# Designing a minibinder for a DUF2237 protein, mutation by mutation

A tryptophan, with its broad indole ring, is the most distinctive residue of our site on a bacterial DUF2237 domain-containing protein. The site is made entirely of loops, and the binder is a 75-residue miniprotein. All structures and outcomes here come from a computer model, so they are plausible but untested in the lab.

Target: MDPSKGADQGPKNVLGGPLALCGQNPITGFYRTGCCETGPLDRGSHTVCAQVTAAFLEFTRSRGNDLSTPLPWADFPGLKPGDRWCLCASRWLEAVAAGAAPPVDLQATHEAALRIVPLEALKRHALSRSPEASSDGTQPNQAS

Starting binder: PNPFTEELLAEIKKAAKEILAKGLKSKTITFKGKPVTIILDKNGENKARLFAVLGEDVVLLIYNKKTGEFRVYAQ

Folding the sequences together gives this model.
Amino acid sequence: MDPSKGADQGPKNVLGGPLALCGQNPITGFYRTGCCETGPLDRGSHTVCAQVTAAFLEFTRSRGNDLSTPLPWADFPGLKPGDRWCLCASRWLEAVAAGAAPPVDLQATHEAALRIVPLEALKRHALSRSPEASSDGTQPNQAS
Amino acid sequence: PNPFTEELLAEIKKAAKEILAKGLKSKTITFKGKPVTIILDKNGENKARLFAVLGEDVVLLIYNKKTGEFRVYAQ
């Protein structure tokens, strides 16, 4: 997916909009385009754009998903807290169940993630997109 | 552990070059008694995108047609 062309074409995110860039440093995505694109060979559904945390990295490593150790042969430097990565959707959901899920970028999370993870779970872990999307920014009882 | 050793990657790259040279869409090789399937996914003017599948493990290969070099990405 070319992020510069994303408004009206190409793959869609979980909100129905064009799929946004997830991360380029390190470069992520099943096709290593920076976007969480997917296809028939993506059996893991690497569709959830997450900003990984120390807690998630430790948890997912304990479950056999080591994203921290560099793999030089595969141009993989190992992830550090704060890095953006297109996660296997089932691994993200596993982390939700354990209270270790990292926050997600809904605009950069591919719509195919919904085949595995509920939208409401993704929304509960959403990175803030606007001031109204903050933890207390939208209900009638807010004084400001 | 890494199932994609340097030895296996060399065989995969050899198969990938054969796929491109002969206009194939895929090739299955046998490595130490296990099937490895190399699949051409996209064949562009400057680069080709291939996958190698060994059981549940998949690697992405990006072949640069100008340099003759592969970049390999684990999933």

At the outset, the binder's N2, F4, L9, V59, V72 and A74 gather around that tryptophan, the target's W73. The binder's I39, R49, F51, L60, Y73 and Q75 meet a patch formed by the target's F30, Y31, R32 and L41, while the binder's R71 pairs with the target's D75.

Each candidate adds mutations to the working design, the best binder so far, and is compared with it. Mutations always refer to the binder.

## F51H, R71V and Q75I

Problem: Do F51H, R71V and Q75I reduce the binder's predicted affinity?

Solution: Yes, it seems to fall sharply. On strand 3, H51 keeps the phenylalanine's contacts with the target's F30, Y31 and L41. But V71 cannot form arginine's salt bridge to the target's D75, and I75 lacks glutamine's hydrogen bond to the target's F30 backbone. Those polar losses may outweigh a new contact between the binder's Y73 and the target's I27.

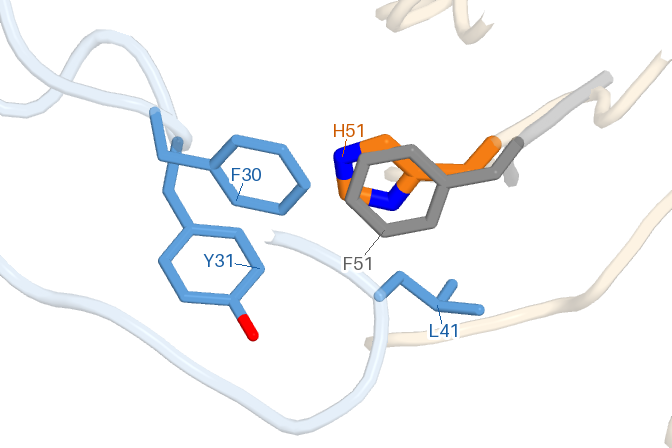
F51H beside the target's F30, Y31 and L41, with the old side chain gray, the new one orange and target residues blue. In every panel, a dashed line is a polar contact in that particular model; the description keeps to bonds found in a majority of the models.

## L9A, R49E and Q75M

Problem: In short, what is the expected effect of L9A, R49E and Q75M?

Solution: Binding is expected to weaken greatly, and the model cannot place the binder with confidence. Alanine shortens the helix 1 leucine that lay against the target's W73, glutamate reverses the charge beside the target's Y31, and methionine removes the terminal glutamine's amide. Any of these could be responsible.

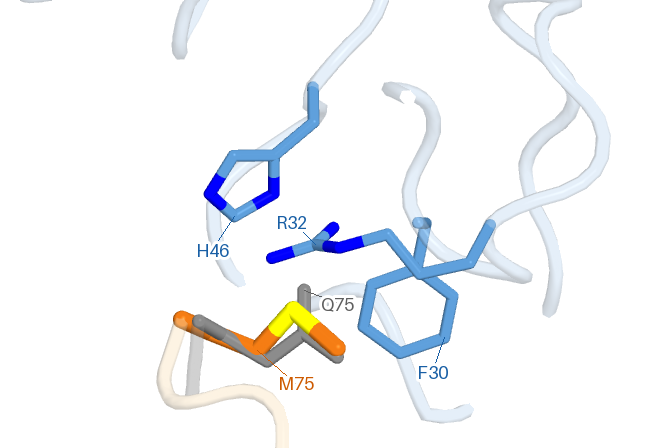
Q75M with the target's F30, R32 and H46.

## V59L, Y73K and A74E

Problem: True or false: V59L, Y73K and A74E would beat the working design in predicted binding.

Solution: False, the candidate falls far short. The binder adopts a different pose, in which none of the new residues holds a steady contact. Previously, V59 and A74 touched the target's W73, and Y73 lay against the target's R32 and D75. Strand 5 may tolerate charges poorly at these packing positions.

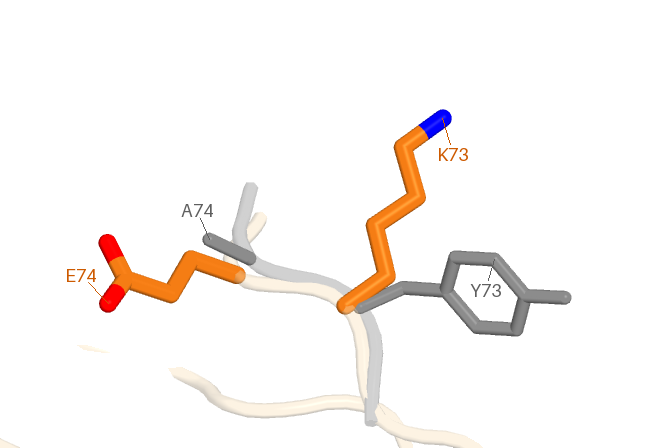
A74E and Y73K, with the old binder laid onto the new pose and no target residue near enough to draw.

## F4Y, R49W and Q75N

Problem: Do F4Y, R49W and Q75N lower the modelled affinity?

Solution: Yes, by a wide margin. Y4 loses phenylalanine's hold on the target's W73, and bulky W49 only grazes the target's Y31, where arginine had packed. N75 hydrogen-bonds to the target's R32 but no longer to the F30 backbone, perhaps because asparagine is one carbon shorter than glutamine.

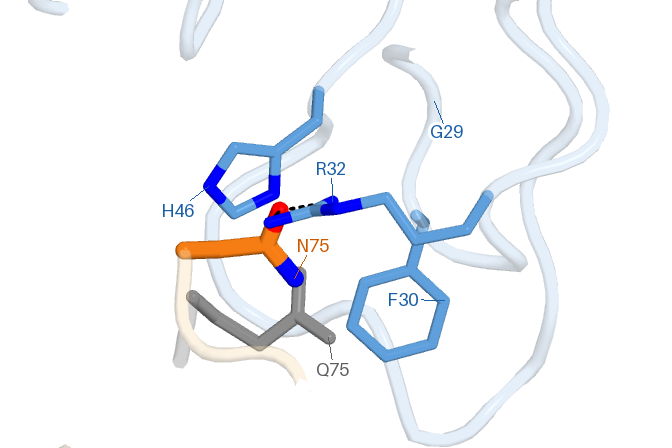
Q75N among the target's G29, F30, R32 and H46.

## N2Q, L60W and Q75I

Problem: What should N2Q, L60W and Q75I do to binding?

Solution: They are expected to diminish it severely, and no reliable pose emerges. On strand 4, L60 rested against the target's Y31 and R32, where tryptophan may be too large. The candidate also lengthens a side chain beside the target's W73 and gives up the Q75 amide, so the cause is uncertain.

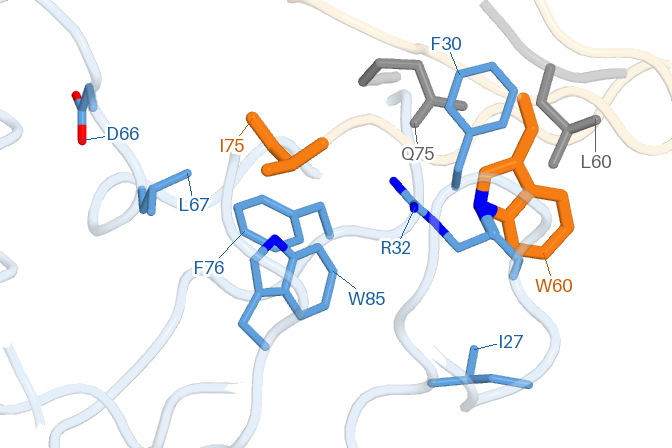
Q75I and L60W, with target residues including I27, F30, R32 and F76.

## R49K, E56L and L60M

Problem: True or false: the R49K, E56L and L60M candidate is predicted to outperform the working design.

Solution: False, it does much worse, with no trustworthy placement. E56, in a loop, only brushed the target's R43. The other mutations look mild, but lysine lacks arginine's flat guanidinium and methionine lacks leucine's branching. Packing against the target's Y31 may depend on those shapes.

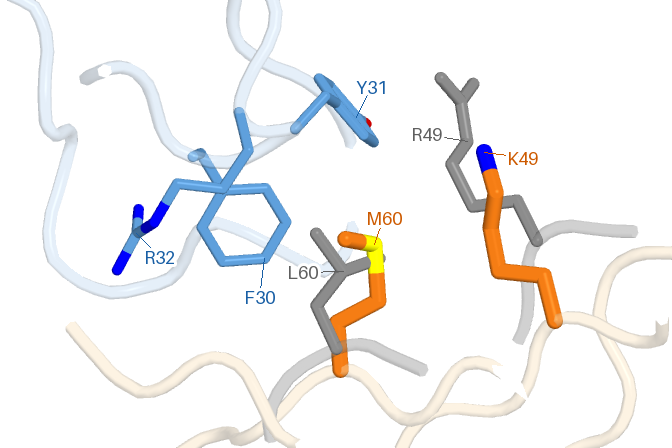
L60M and R49K near the target's F30, Y31 and R32.

## N2Y, L9E and Y73F

Problem: Is affinity predicted to drop with N2Y, L9E and Y73F?

Solution: Yes, it seems to decrease. F73 keeps the tyrosine's contacts, and the backbones of binder A74 and target A74 gain a hydrogen bond. However, Y2 shifts from the target's W73 to its L71, charged E9 hardly reaches W73, and the binder's F4, V72 and A74 all lose that ring. Uncovering the tryptophan is the likely cost.

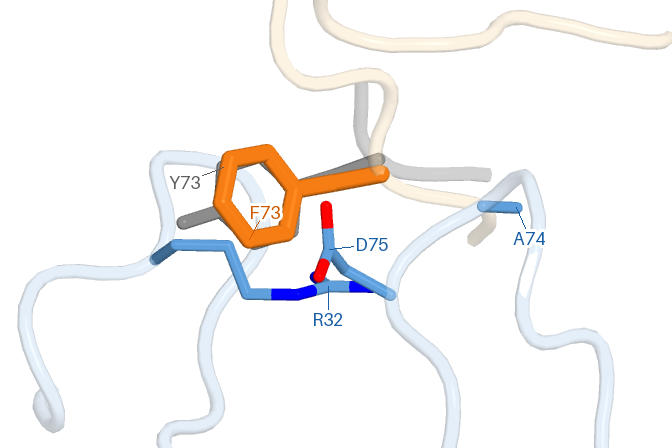
Y73F beside the target's R32, A74 and D75.

## L9Y, F51L and R71A

Problem: Briefly, how are L9Y, F51L and R71A expected to affect binding?

Solution: They should diminish it. Y9 still meets the target's W73, but L51 keeps only the target's L41, losing F30 and Y31, and A71 forfeits the salt bridge. The binder's F4 and V72 also slip off the tryptophan, and its I39 leaves the target's L41. Since histidine kept the contacts at position 51, spanning that patch may take a ring.

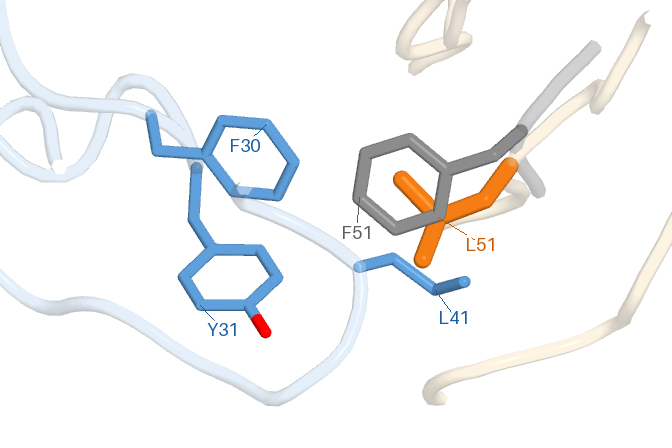
F51L with the target's F30, Y31 and L41.

## N2Y, I39N and L60W

Problem: True or false: N2Y, I39N and L60W would improve predicted binding.

Solution: False, it is far weaker, and the model settles on no convincing pose. Asparagine puts a polar group on strand 2, where I39 made a hydrophobic contact with the target's L41. Large rings also replace smaller side chains beside the target's W73 and Y31, so crowding is another possibility.

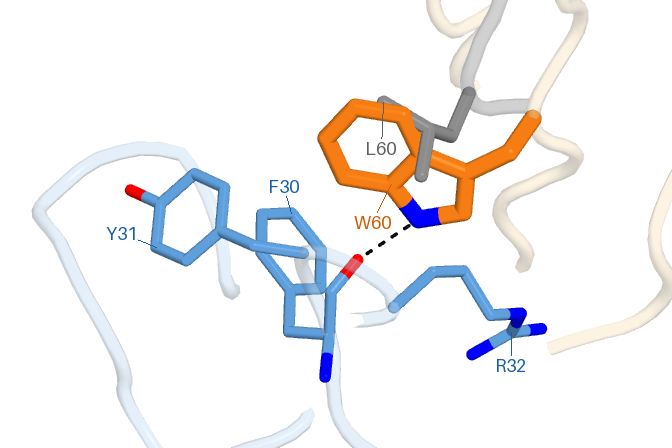
L60W near the target's F30, Y31 and R32.

## N2S, K17R and A74P

Problem: Do N2S, K17R and A74P reduce the computed affinity?

Solution: No, it seems to increase, and this candidate becomes the working design. S2 stays on the target's W73, while position 17, in helix 1, remains out of contact. P74 keeps alanine's backbone hydrogen bond to the target's R32 and trades W73 for the target's L71, A74 and F76. The binder's V72 gains a backbone hydrogen bond to the target's D75, though its I39 loses L41. Proline may add nonpolar surface and stiffen the end of strand 5, but it is not tested alone.

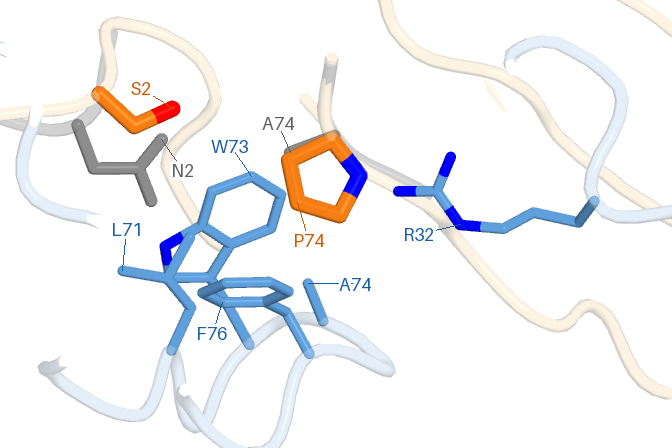
A74P and N2S with the target's R32, L71, W73, A74 and F76.

## K14A, G44S and V58M

Problem: What is the expected effect of K14A, G44S and V58M?

Solution: They are expected to enhance binding, and all are carried forward. Positions 14 and 44 have no steady target contact before or after. On strand 4, V58 scarcely reached the target's L41, whereas the longer M58 lies against the target's F30. The binder's I39 regains L41, and its Q75 gains a hydrogen bond to the target's R32 while losing a backbone one to H46. Methionine's reach is a plausible, unproven explanation.

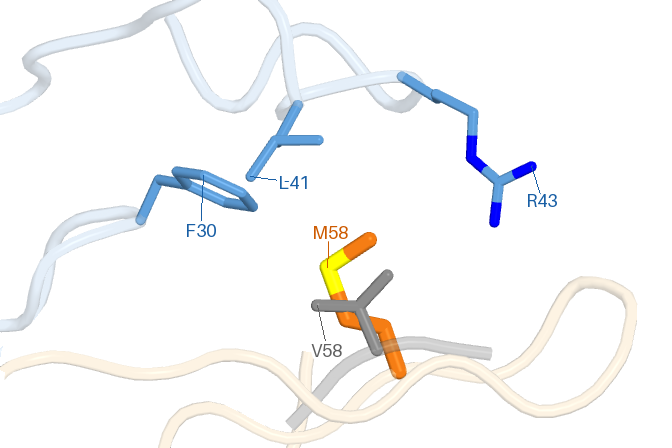
V58M beside the target's F30, L41 and R43.

## L54I, E69K and Y73F

Problem: True or false: L54I, E69K and Y73F would surpass the working design in the model.

Solution: True, predicted binding improves, and the working design takes all three. Positions 54 and 69, on strands 3 and 5, stay clear of the target. F73 meets the target's R32 and D75 just as tyrosine did, suggesting the hydroxyl is dispensable. The contacts do not explain the gain, and Y73F has also appeared in a weaker candidate.

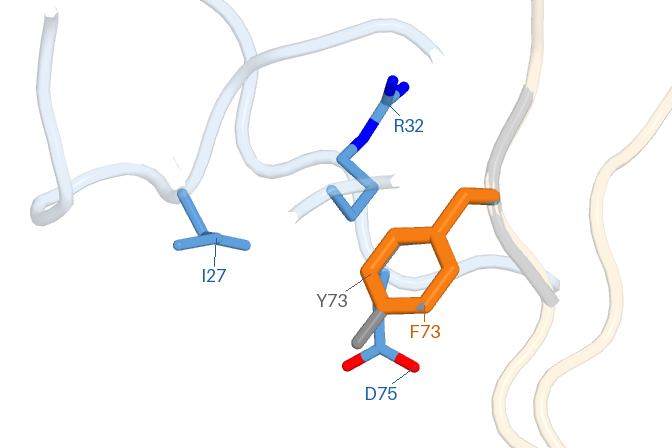
Y73F with the target's I27, R32 and D75.

## F4W, L60K and V72L

Problem: Do F4W, L60K and V72L weaken predicted binding?

Solution: Yes, drastically, leaving the pose in doubt. F4 and V72 both touched the target's W73, and larger replacements may not fit around it. Lysine also brings a positive charge to where L60 sat against the target's positive R32, which could cause repulsion.

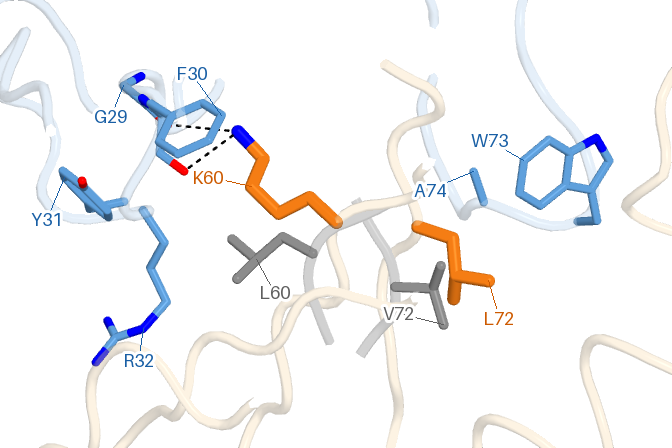
L60K and V72L, with target residues including Y31, R32 and W73.

## F4Y, V53A and R71Q

Problem: What do we expect from F4Y, V53A and R71Q?

Solution: We expect diminished binding. This time Y4 stays on the target's W73, while A53 loses valine's faint touch on the target's R43. Q71 hydrogen-bonds to the target's D75, but a neutral amide is probably a poorer partner than arginine's charge. The binder's Q75 also loses its bond to the target's R32.

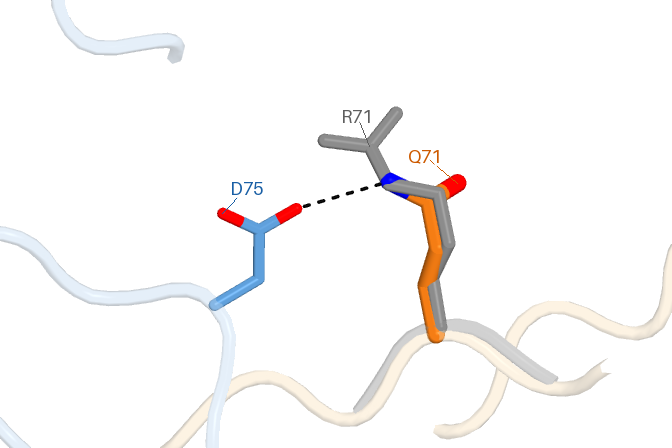
R71Q beside the target's D75.

## F4T, L60M and Q75R

Problem: True or false: F4T, L60M and Q75R are predicted to give a tighter binder.

Solution: False, the predicted loss is large. M60 retains leucine's contacts, but small T4 lets go of the target's W73, and the binder's I39 leaves the target's L41. R75 replaces glutamine's hydrogen bonds with a positive charge near the target's R32, a likely source of repulsion.

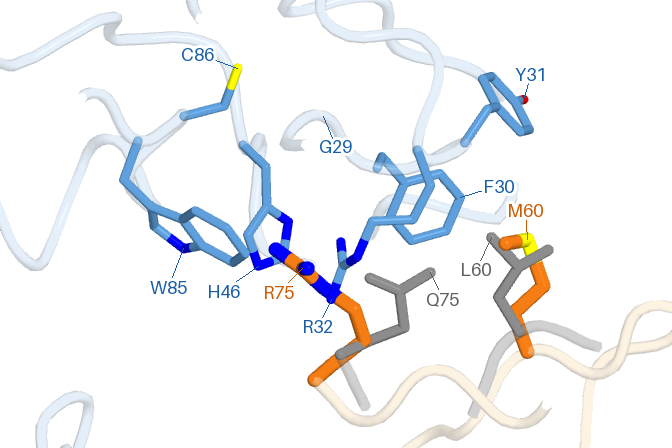
Q75R and L60M, with target residues including F30, Y31, R32 and H46.

## R49K, P74D and Q75M

Problem: Does modelled affinity suffer with R49K, P74D and Q75M?

Solution: Yes, it seems to plunge, and the binder has no dependable pose. Aspartate puts a charge where proline met the target's nonpolar L71 and F76, probably a poor match. Methionine cannot reproduce glutamine's side-chain hydrogen bonds, and lysine alters the residue facing the target's Y31.

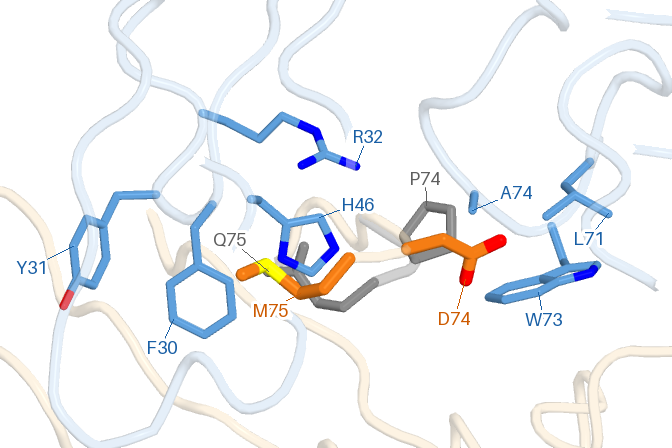
P74D and Q75M laid onto the earlier design's pose, with target residues including F30, R32 and L71.

## R71N, F73E and Q75I

Problem: How should R71N, F73E and Q75I change binding?

Solution: They are expected to reduce it heavily, and the model cannot tell where the binder sits. Asparagine removes the charge that paired with the target's D75, while glutamate replaces the neighboring ring with a charge that may repel that aspartate. Isoleucine again removes the terminal amide.

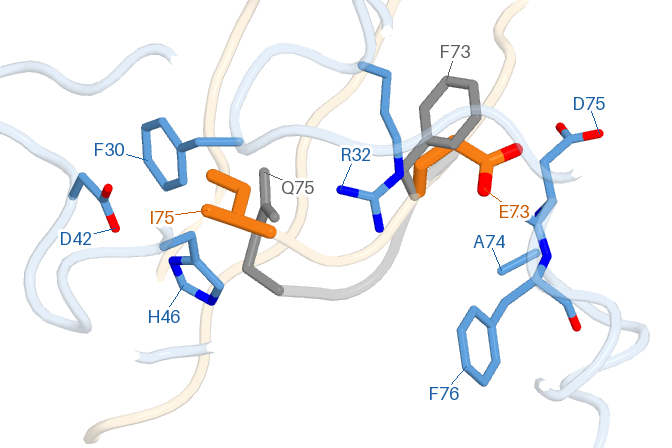
F73E and Q75I laid onto the earlier design's pose, with target residues including F30, R32 and D75.

## I39M, V72A and F73Y

Problem: True or false: I39M, V72A and F73Y would outdo the working design in predicted binding.

Solution: False, they underperform it. M39 loses the target's L41. A72 keeps backbone bonding to the target's D75 but leaves W73, as do the binder's F4 and V59. Several contacts appear: restored Y73 adds the target's I27, and the binder's S2, E6 and L9 reach the target's L71, W73 and A74, respectively. These apparently fail to make up for the lost hydrophobic packing.

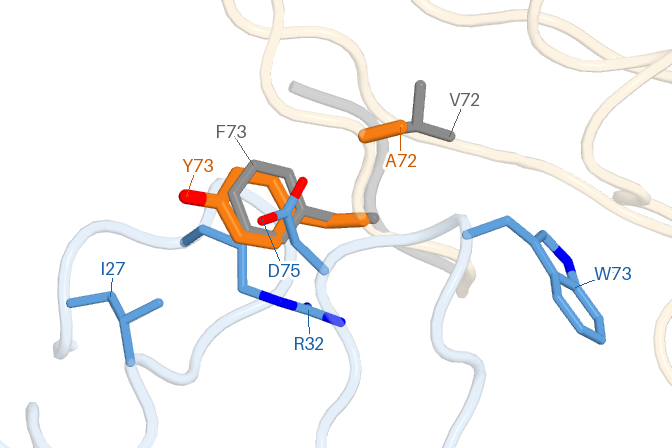
F73Y and V72A with the target's I27, R32, W73 and D75.

## What this target wants from a binder

The best design carries N2S, K14A, K17R, G44S, L54I, V58M, E69K, Y73F and A74P. It is predicted to bind far better than the start, with a confidently modelled interface.

Final binder: PSPFTEELLAEIKAAAREILAKGLKSKTITFKGKPVTIILDKNSENKARLFAVIGEDMVLLIYNKKTGKFRVFPQ

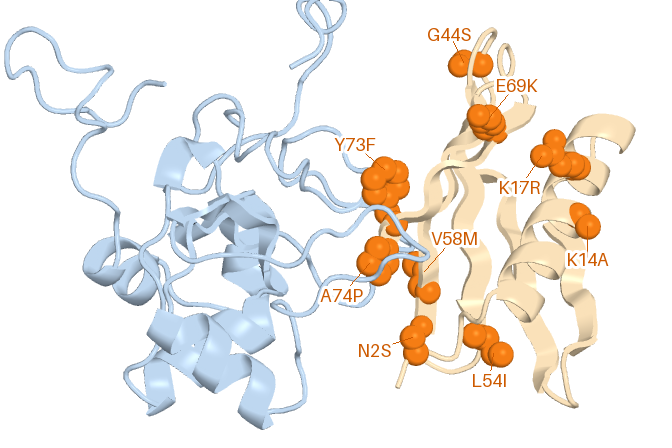
The final complex, with the target pale blue, the binder pale orange and side chains that differ from the start as orange spheres.

Because mutations come in groups, these preferences are inferences. Around the target's W73, the predictions favor a hydrophobic cradle of the binder's F4, L9, V59 and V72, with a small polar residue at position 2. For the target's F30, Y31 and L41, they favor phenylalanine at binder position 51, supported by I39, R49, M58 and L60. Every candidate that replaces R49 or L60 fares far worse.

Along the binder's last strand and tip, the predictions favor arginine at 71 to pair with the target's D75, an aromatic ring at 73, proline at 74 against the target's L71 and F76, and glutamine at 75 to hydrogen-bond with the target's F30 backbone and R32. They disfavor resizing the side chains of the cradle, adding charges at binder positions 9, 60, 73 or 74, and giving up either R71 or Q75.